# A nanobody against thiamine diphosphokinase

Our target was thiamine diphosphokinase from Chloroflexota.

Target sequence: MDCLIFANGELYDGEAVQTAIRRHQAAPTESRLVICADGGLRHALEVQVTPDLIIGDMDSVDFSNLETEKRAGAEIRVYPSAKEETDLELCLLAAAEHNCQQITILGAVGGRLDQTLSNIYLLALPVLKGREVRLVSGRETSWLAFPGESLIKGAPGDTISLIPLASSVVGILTEGLHYPLRGETLHVGPARGVSNVLDVSEARLWFGSGLLLIVHTLGRA

Starting nanobody, numbered sequentially along the chain: EVQLVESGGGVVQPGRSLRLSCAASGFTLKKFTLHWVRQAPGKGLEWIGYIGFGGSTNYNPSLKSLVTISRDDSTNTLYLQMNSLRAEDTAIYYCAKANIYEPGEVRLEGLGYWGKGTLVTVSS

Co-folded model of the target and the binder:
């Protein structure tokens, strides 16, 4: 199952967003799922993507749009407004329950800083482990790499930022990046891994411990 | 458009088994939670159970040993297997799709899409 999630932040349109939507829509209808987090429904409607699920307390959703999608067969999952989970977190849990192995999140970056940071940290949810989960905004795609080997596919000249998440990334070794890393530690705080560049169409990296946020920008950032 | 069509009802002798079908169109069954509900003559609606989008099932405790819900994703069809039928199992049987769902609760008011039903008569 391939899942597309529209979060309730800003939908910063761009080449990465459009490519992600086209790739999702190329999958067979029975193998794809569209989830909207509350008012994120507005983003799905703007890009003409029909939701399957709408999740949240429904307090920021246009009533006539909600009724239209209900009549078209969308399922509304209502949660109390005084819940601990964010609407995006609930959407990610629902995607996992639907056995989605590929999850793309749109509309999660921009607007409020606290929401953007929270959405980035949601990539570390334990239930998502072993799934391909990507946060896409404008020309940018973001994901977590875990200890071991990771591949980065793109075009020469693309910007690649390597950002330790929560802890240092130990023993990082890269091939195919303009500023190579040769088994050192990326520390939390210093910006050493930021604004690297793809030299080739497929770079490789390895590390021994930590969590690494990878941000891939199409073209020069 | 969402459509649900039940079939497989009829007259059956007590103690026999029966499998009901629900053909779905306008949506993909495996994306959603699907329910079976019945209504005996002169009675209210009784929830039988559901099958979740991951394939897990949940049943009315009073019916749990008598029924099995399954689906076939290749034909987009939901099934209700009923065993050891009794006269009190005489009812119209409906399949339903939720349009509003509160996790952890089954509320018949949230089942916005219903089939026309299929009648099962258990009679000797």

Every structure and every change in binding described here came from a computational model, and none was measured.

## Side chains in CDR1 and CDR2

The first step was F32H, in the binder's CDR1. The phenylalanine had rested against the target's D52, L53 and E75. Predicted affinity fell sharply, and the starting sequence remained the working design. The model could not place the variant with confidence, so we had no new contacts to inspect. Histidine is smaller and more polar than phenylalanine, and it was probably a poor partner for L53 and the nonpolar parts of the two acidic side chains.

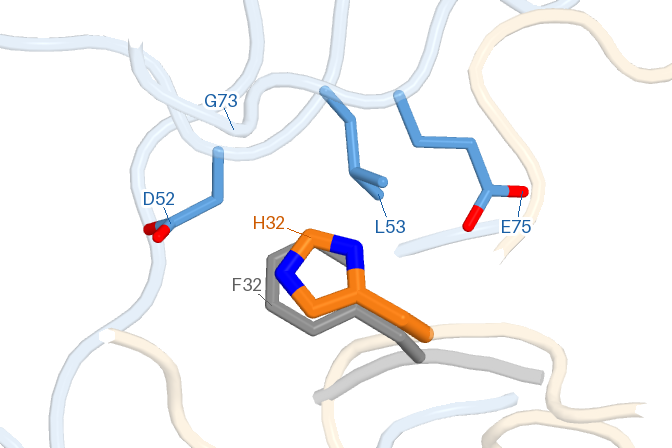
F32H is shown near target D52, L53, G73 and E75, with the old side chain gray, the new one orange and the target's residues blue. The close-ups each come from a single predicted structure, whose polar contacts are dashed; some don't hold up in repeat predictions, and the text doesn't count them.

Next came S56R in CDR2, where the serine had made no lasting contact with the target. The result was a predicted gain, and the mutation entered the working design. The arginine formed a salt bridge with target E97, so its length and positive charge likely let it reach a partner that serine could not. Elsewhere, binder T33 gained a hydrogen bond to target E75, while binder Y101 stopped packing against that glutamate.

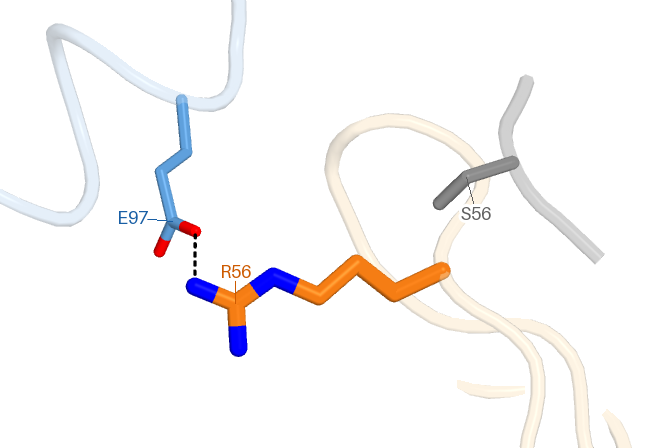
Binder mutation S56R is shown with target E97.

## The target's strand and the neighbouring helix

In CDR3, P103A replaced a proline that had leaned on target Y79. The predicted effect was negative, and the proline stayed. Alanine still touched Y79 and even added a backbone hydrogen bond with target V78, so the contacts did not explain the loss. Perhaps the proline ring, which restricts the backbone, had helped hold the loop in a suitable shape.

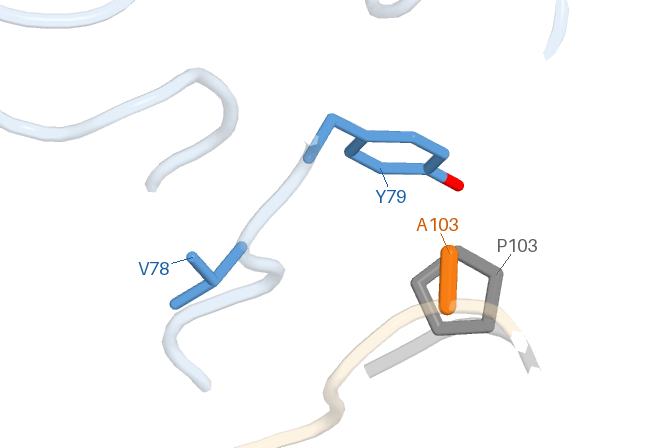
Binder mutation P103A appears beside target V78 and Y79.

The following step combined two mutations, F53G/Y101F. Binder F53 had packed against target R77, E97 and H98. Binder Y101 had lain against R77, with its backbone hydrogen-bonded to I76 and V78 in the target's strand. Predicted affinity rose substantially, and both mutations were carried forward.

G53 now only grazed E97 and H98, while F101 kept the backbone pairing and packed against both E75 and R77. Removing a bulky ring beside the target's helix may have let the loops settle more comfortably. With two changes at once, though, this step alone could not assign the credit.

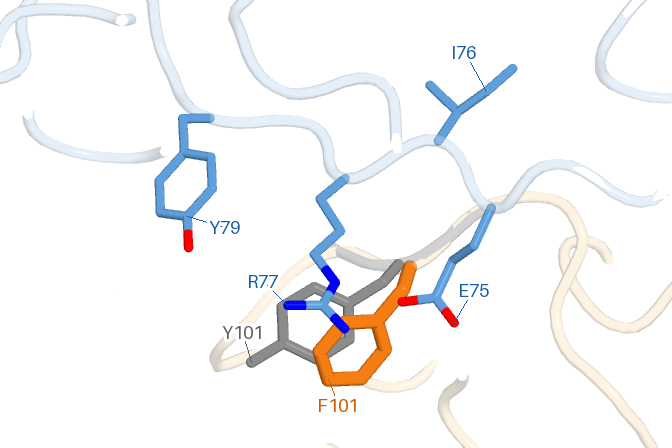
The Y101F mutation is shown with target E75, I76, R77 and Y79.

Then came N99S, also in CDR3. The binder's asparagine had touched target K70 and paired its backbone with target I76. This brought a predicted gain, and S99 joined the working design. Serine preserved both interactions, and the neighbouring binder residue, A98, now packed against target E75. One plausible reading was that a shorter side chain allowed this stretch of the loop to sit closer to the strand.

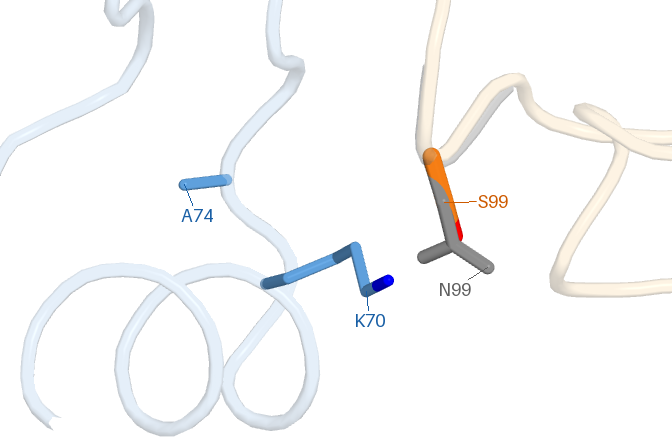
Binder mutation N99S is drawn near target K70 and A74.

## Around binder position 53

G53A added a methyl group where the binder's glycine had only brushed target E97 and H98. Predicted affinity was essentially unchanged, so the working design kept glycine. Alanine did pack against both residues, but the added contact apparently contributed little, or was offset by a small cost in fit.

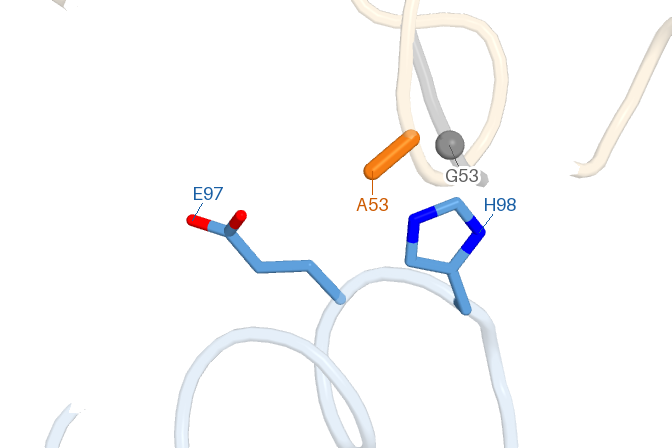
Binder mutation G53A is shown next to target E97 and H98.

G53Y/A98Y put tyrosines at two binder positions. G53 had been in faint contact with target E97 and H98, and A98 had sat against target E75. There was a large predicted loss, and neither mutation was kept. No reliable bound arrangement emerged. Crowding was a reasonable suspicion, since two very small residues had become large ones, but the pair did not reveal each mutation's share.

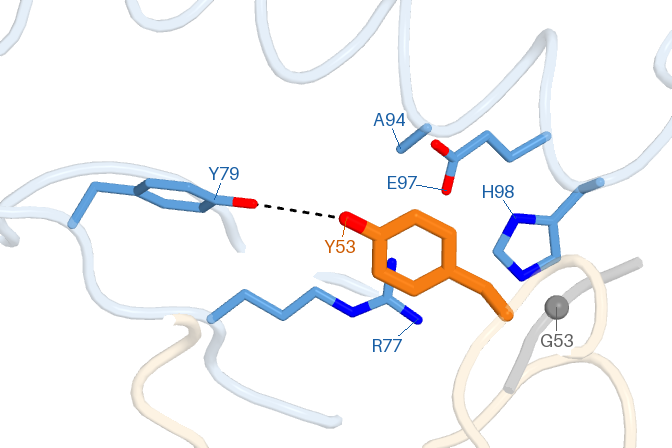
The G53Y mutation from this pair appears with target R77, Y79, A94, E97 and H98.

The next step made G53Y alone, again replacing the glycine that skimmed target E97 and H98. Predicted affinity fell, though less steeply than with the pair, and glycine stayed. The tyrosine packed against target R77, E97 and H98, just as the original phenylalanine had.

Here, then, more contact did not mean a better prediction. Glycine and alanine were comparable while tyrosine was disfavored, which suggested that a ring carried a cost in fit. The comparison also implied that A98Y had done additional harm, at least alongside Y53.

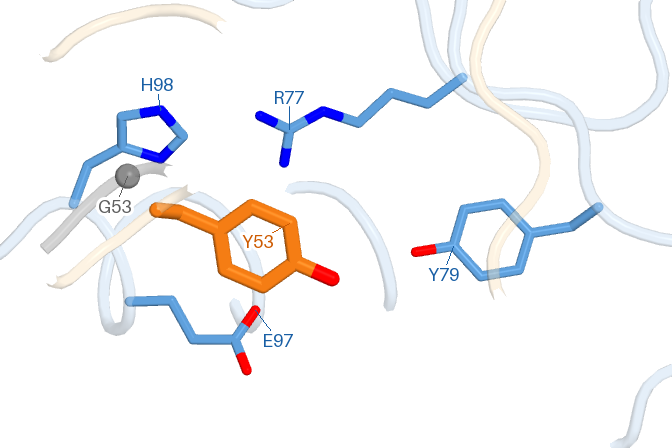
The single mutation G53Y is shown with target R77, Y79, E97 and H98.

## The CDR3 backbone pairing and nearby loops

F101H changed the binder ring that lay against target E75 and R77, at a position whose backbone paired with I76 and V78. The predicted effect was about neutral, and F101 remained. Histidine kept the pairing and the packing on E75, and added a hydrogen bond to that glutamate, but it lost the contact with R77. Meanwhile, binder I100 picked up target V78, and binder P103 picked up R77. These gains and losses may have roughly cancelled.

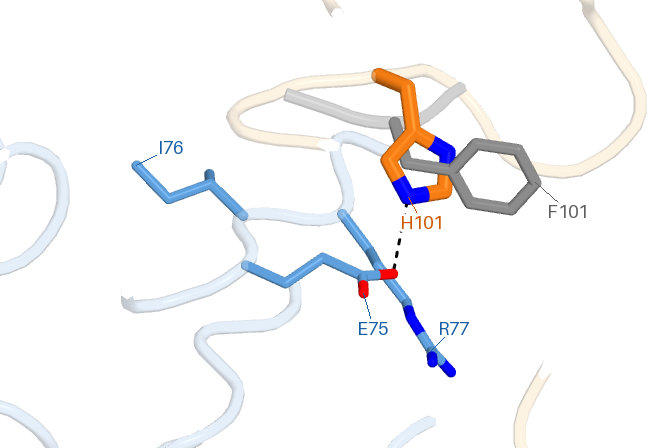
Binder mutation F101H is drawn with target E75, I76 and R77.

F32G/S99I altered two loops together. Binder F32 had nestled against target D52, L53 and E75, while S99 had touched K70 and paired with I76. Predicted affinity fell a long way, leaving the working design as it was.

G32 made only glancing contact with target E75 and H98, whereas I99 retained the serine's partners. Binder A98 also lost its packing against E75, as did binder Y113 against target G73. The missing ring probably left a gap, although the bulkier isoleucine could also have disturbed CDR3.

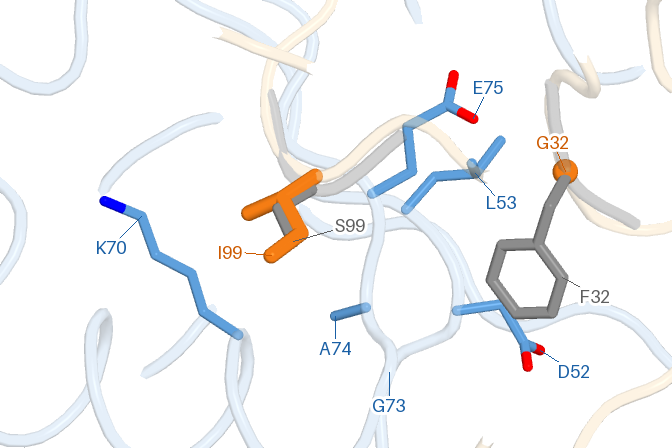
F32G/S99I is shown among target D52, L53, K70, G73, A74 and E75.

Another pair followed, G54S/S99D. Binder G54 had lightly touched the target's E97, H98 and N99, and binder S99 had its contacts with K70 and I76. The outcome was a predicted loss, and the pair was set aside. S54 packed against E97 and D99 kept both existing interactions, so the contacts offered no clear explanation. Position 54 may have needed glycine's flexibility, or the aspartate may have been costly to pull out of water, since it formed no salt bridge with K70.

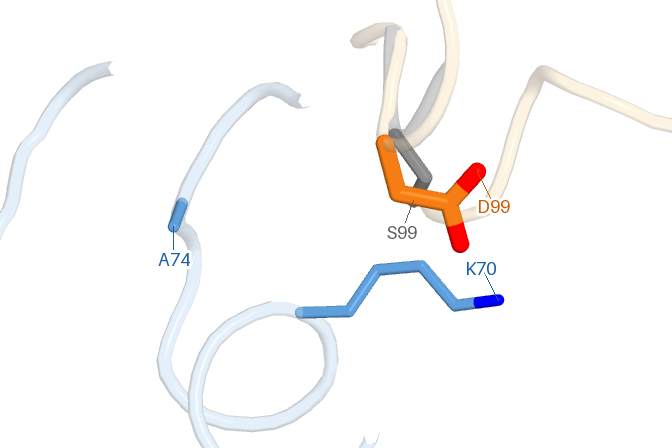
The S99D mutation appears near target K70 and A74.

## The surface around target D52 and E75

Back in CDR1, F32L put leucine in place of the ring that met target D52, L53 and E75. The predicted effect was strongly negative, and phenylalanine was retained. The model gave no trustworthy placement for this variant. Taken with the histidine result, this suggested that neither a nonpolar side chain nor a ring was sufficient by itself, and that the site favored phenylalanine's broad, flat, nonpolar face.

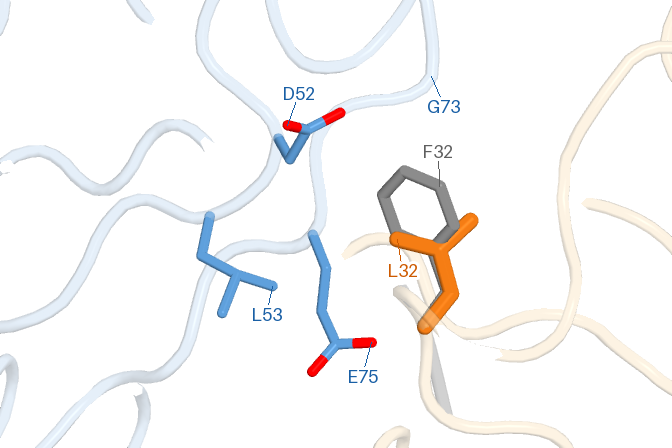
Binder mutation F32L is shown with target D52, L53, G73 and E75.

One position over came K31Y. The binder's lysine had hydrogen-bonded to the backbones of target T29 and R32, packed against L33 and D52, and formed a salt bridge with D52. Its own backbone had bonded to target H98. The predicted loss was large, so lysine stayed. The bound structure was too uncertain to interpret, but tyrosine probably could not replace a flexible, positively charged side chain that served several acceptors at once.

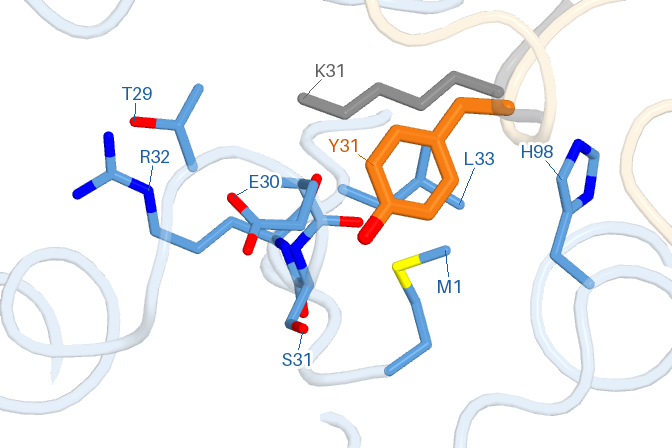
K31Y is laid onto the earlier design's pose, with target residues including T29, E30, R32, L33 and H98.

F101Y returned a hydroxyl to the CDR3 ring, where phenylalanine had packed against target E75 and R77 and paired with I76 and V78. Predicted affinity rose, and this became the working design. Tyrosine kept those interactions and added hydrogen bonds to both E75 and R77. Binder K31, I100 and P103 gained packing against target E30, V78 and R77, respectively, while binder S99 lost its contact with K70.

Tyrosine seemed to combine phenylalanine's packing with the polar bonding that histidine had partly supplied. This also pointed toward F53G as the source of the earlier paired gain, although binder position 99 had changed in between.

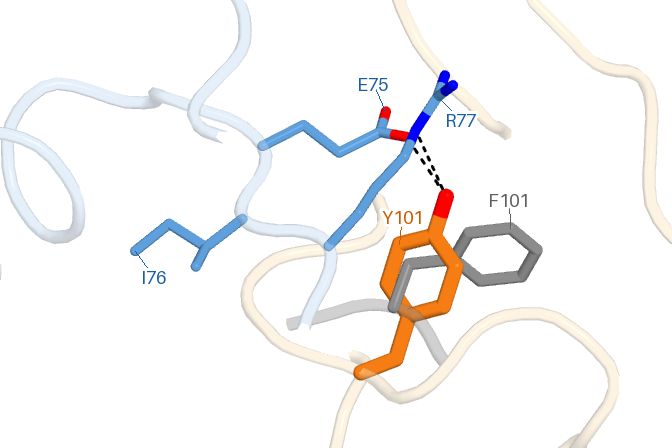
Binder mutation F101Y is shown beside target E75, I76 and R77.

## The interface as a whole

The best design overall carried F53G/S56R/N99S, with position 101 back at its original tyrosine. It showed a large predicted gain over the start, and its interface was modelled with confidence.

Final sequence: EVQLVESGGGVVQPGRSLRLSCAASGFTLKKFTLHWVRQAPGKGLEWIGYIGGGGRTNYNPSLKSLVTISRDDSTNTLYLQMNSLRAEDTAIYYCAKASIYEPGEVRLEGLGYWGKGTLVTVSS

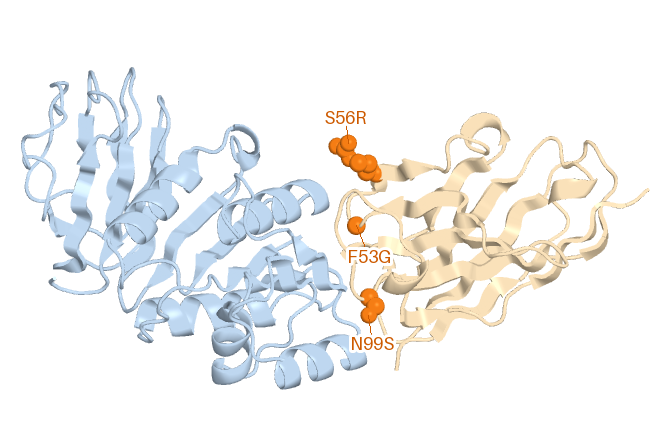
The final complex is shown with the target pale blue, the binder pale orange and the side chains that differ from the start as orange spheres.

So what did this target want from a binder? In CDR1, the predictions favored lysine at 31, to engage target D52 and nearby backbone, and phenylalanine at 32, to cover D52, L53 and E75. Binder T28, K30 and T33 supported these through contacts with target E30, M1 and E75, respectively.

In CDR3, they favored backbone pairing with target I76 and V78, with small residues at 98 and 99, tyrosine at 101 for both packing and hydrogen bonding, and proline at 103. Binder I100 added packing, while K97 and Y113 bonded to the target's backbone between K70 and G73.

In CDR2, they favored glycine or alanine at 53 and arginine at 56, although the arginine's salt bridge was not among the final modelled contacts. The changes to avoid, by these predictions, were replacing binder K31, F32 or P103 with the residues tried, putting a large ring at 53, especially with another at 98, and combining serine at 54 with aspartate at 99.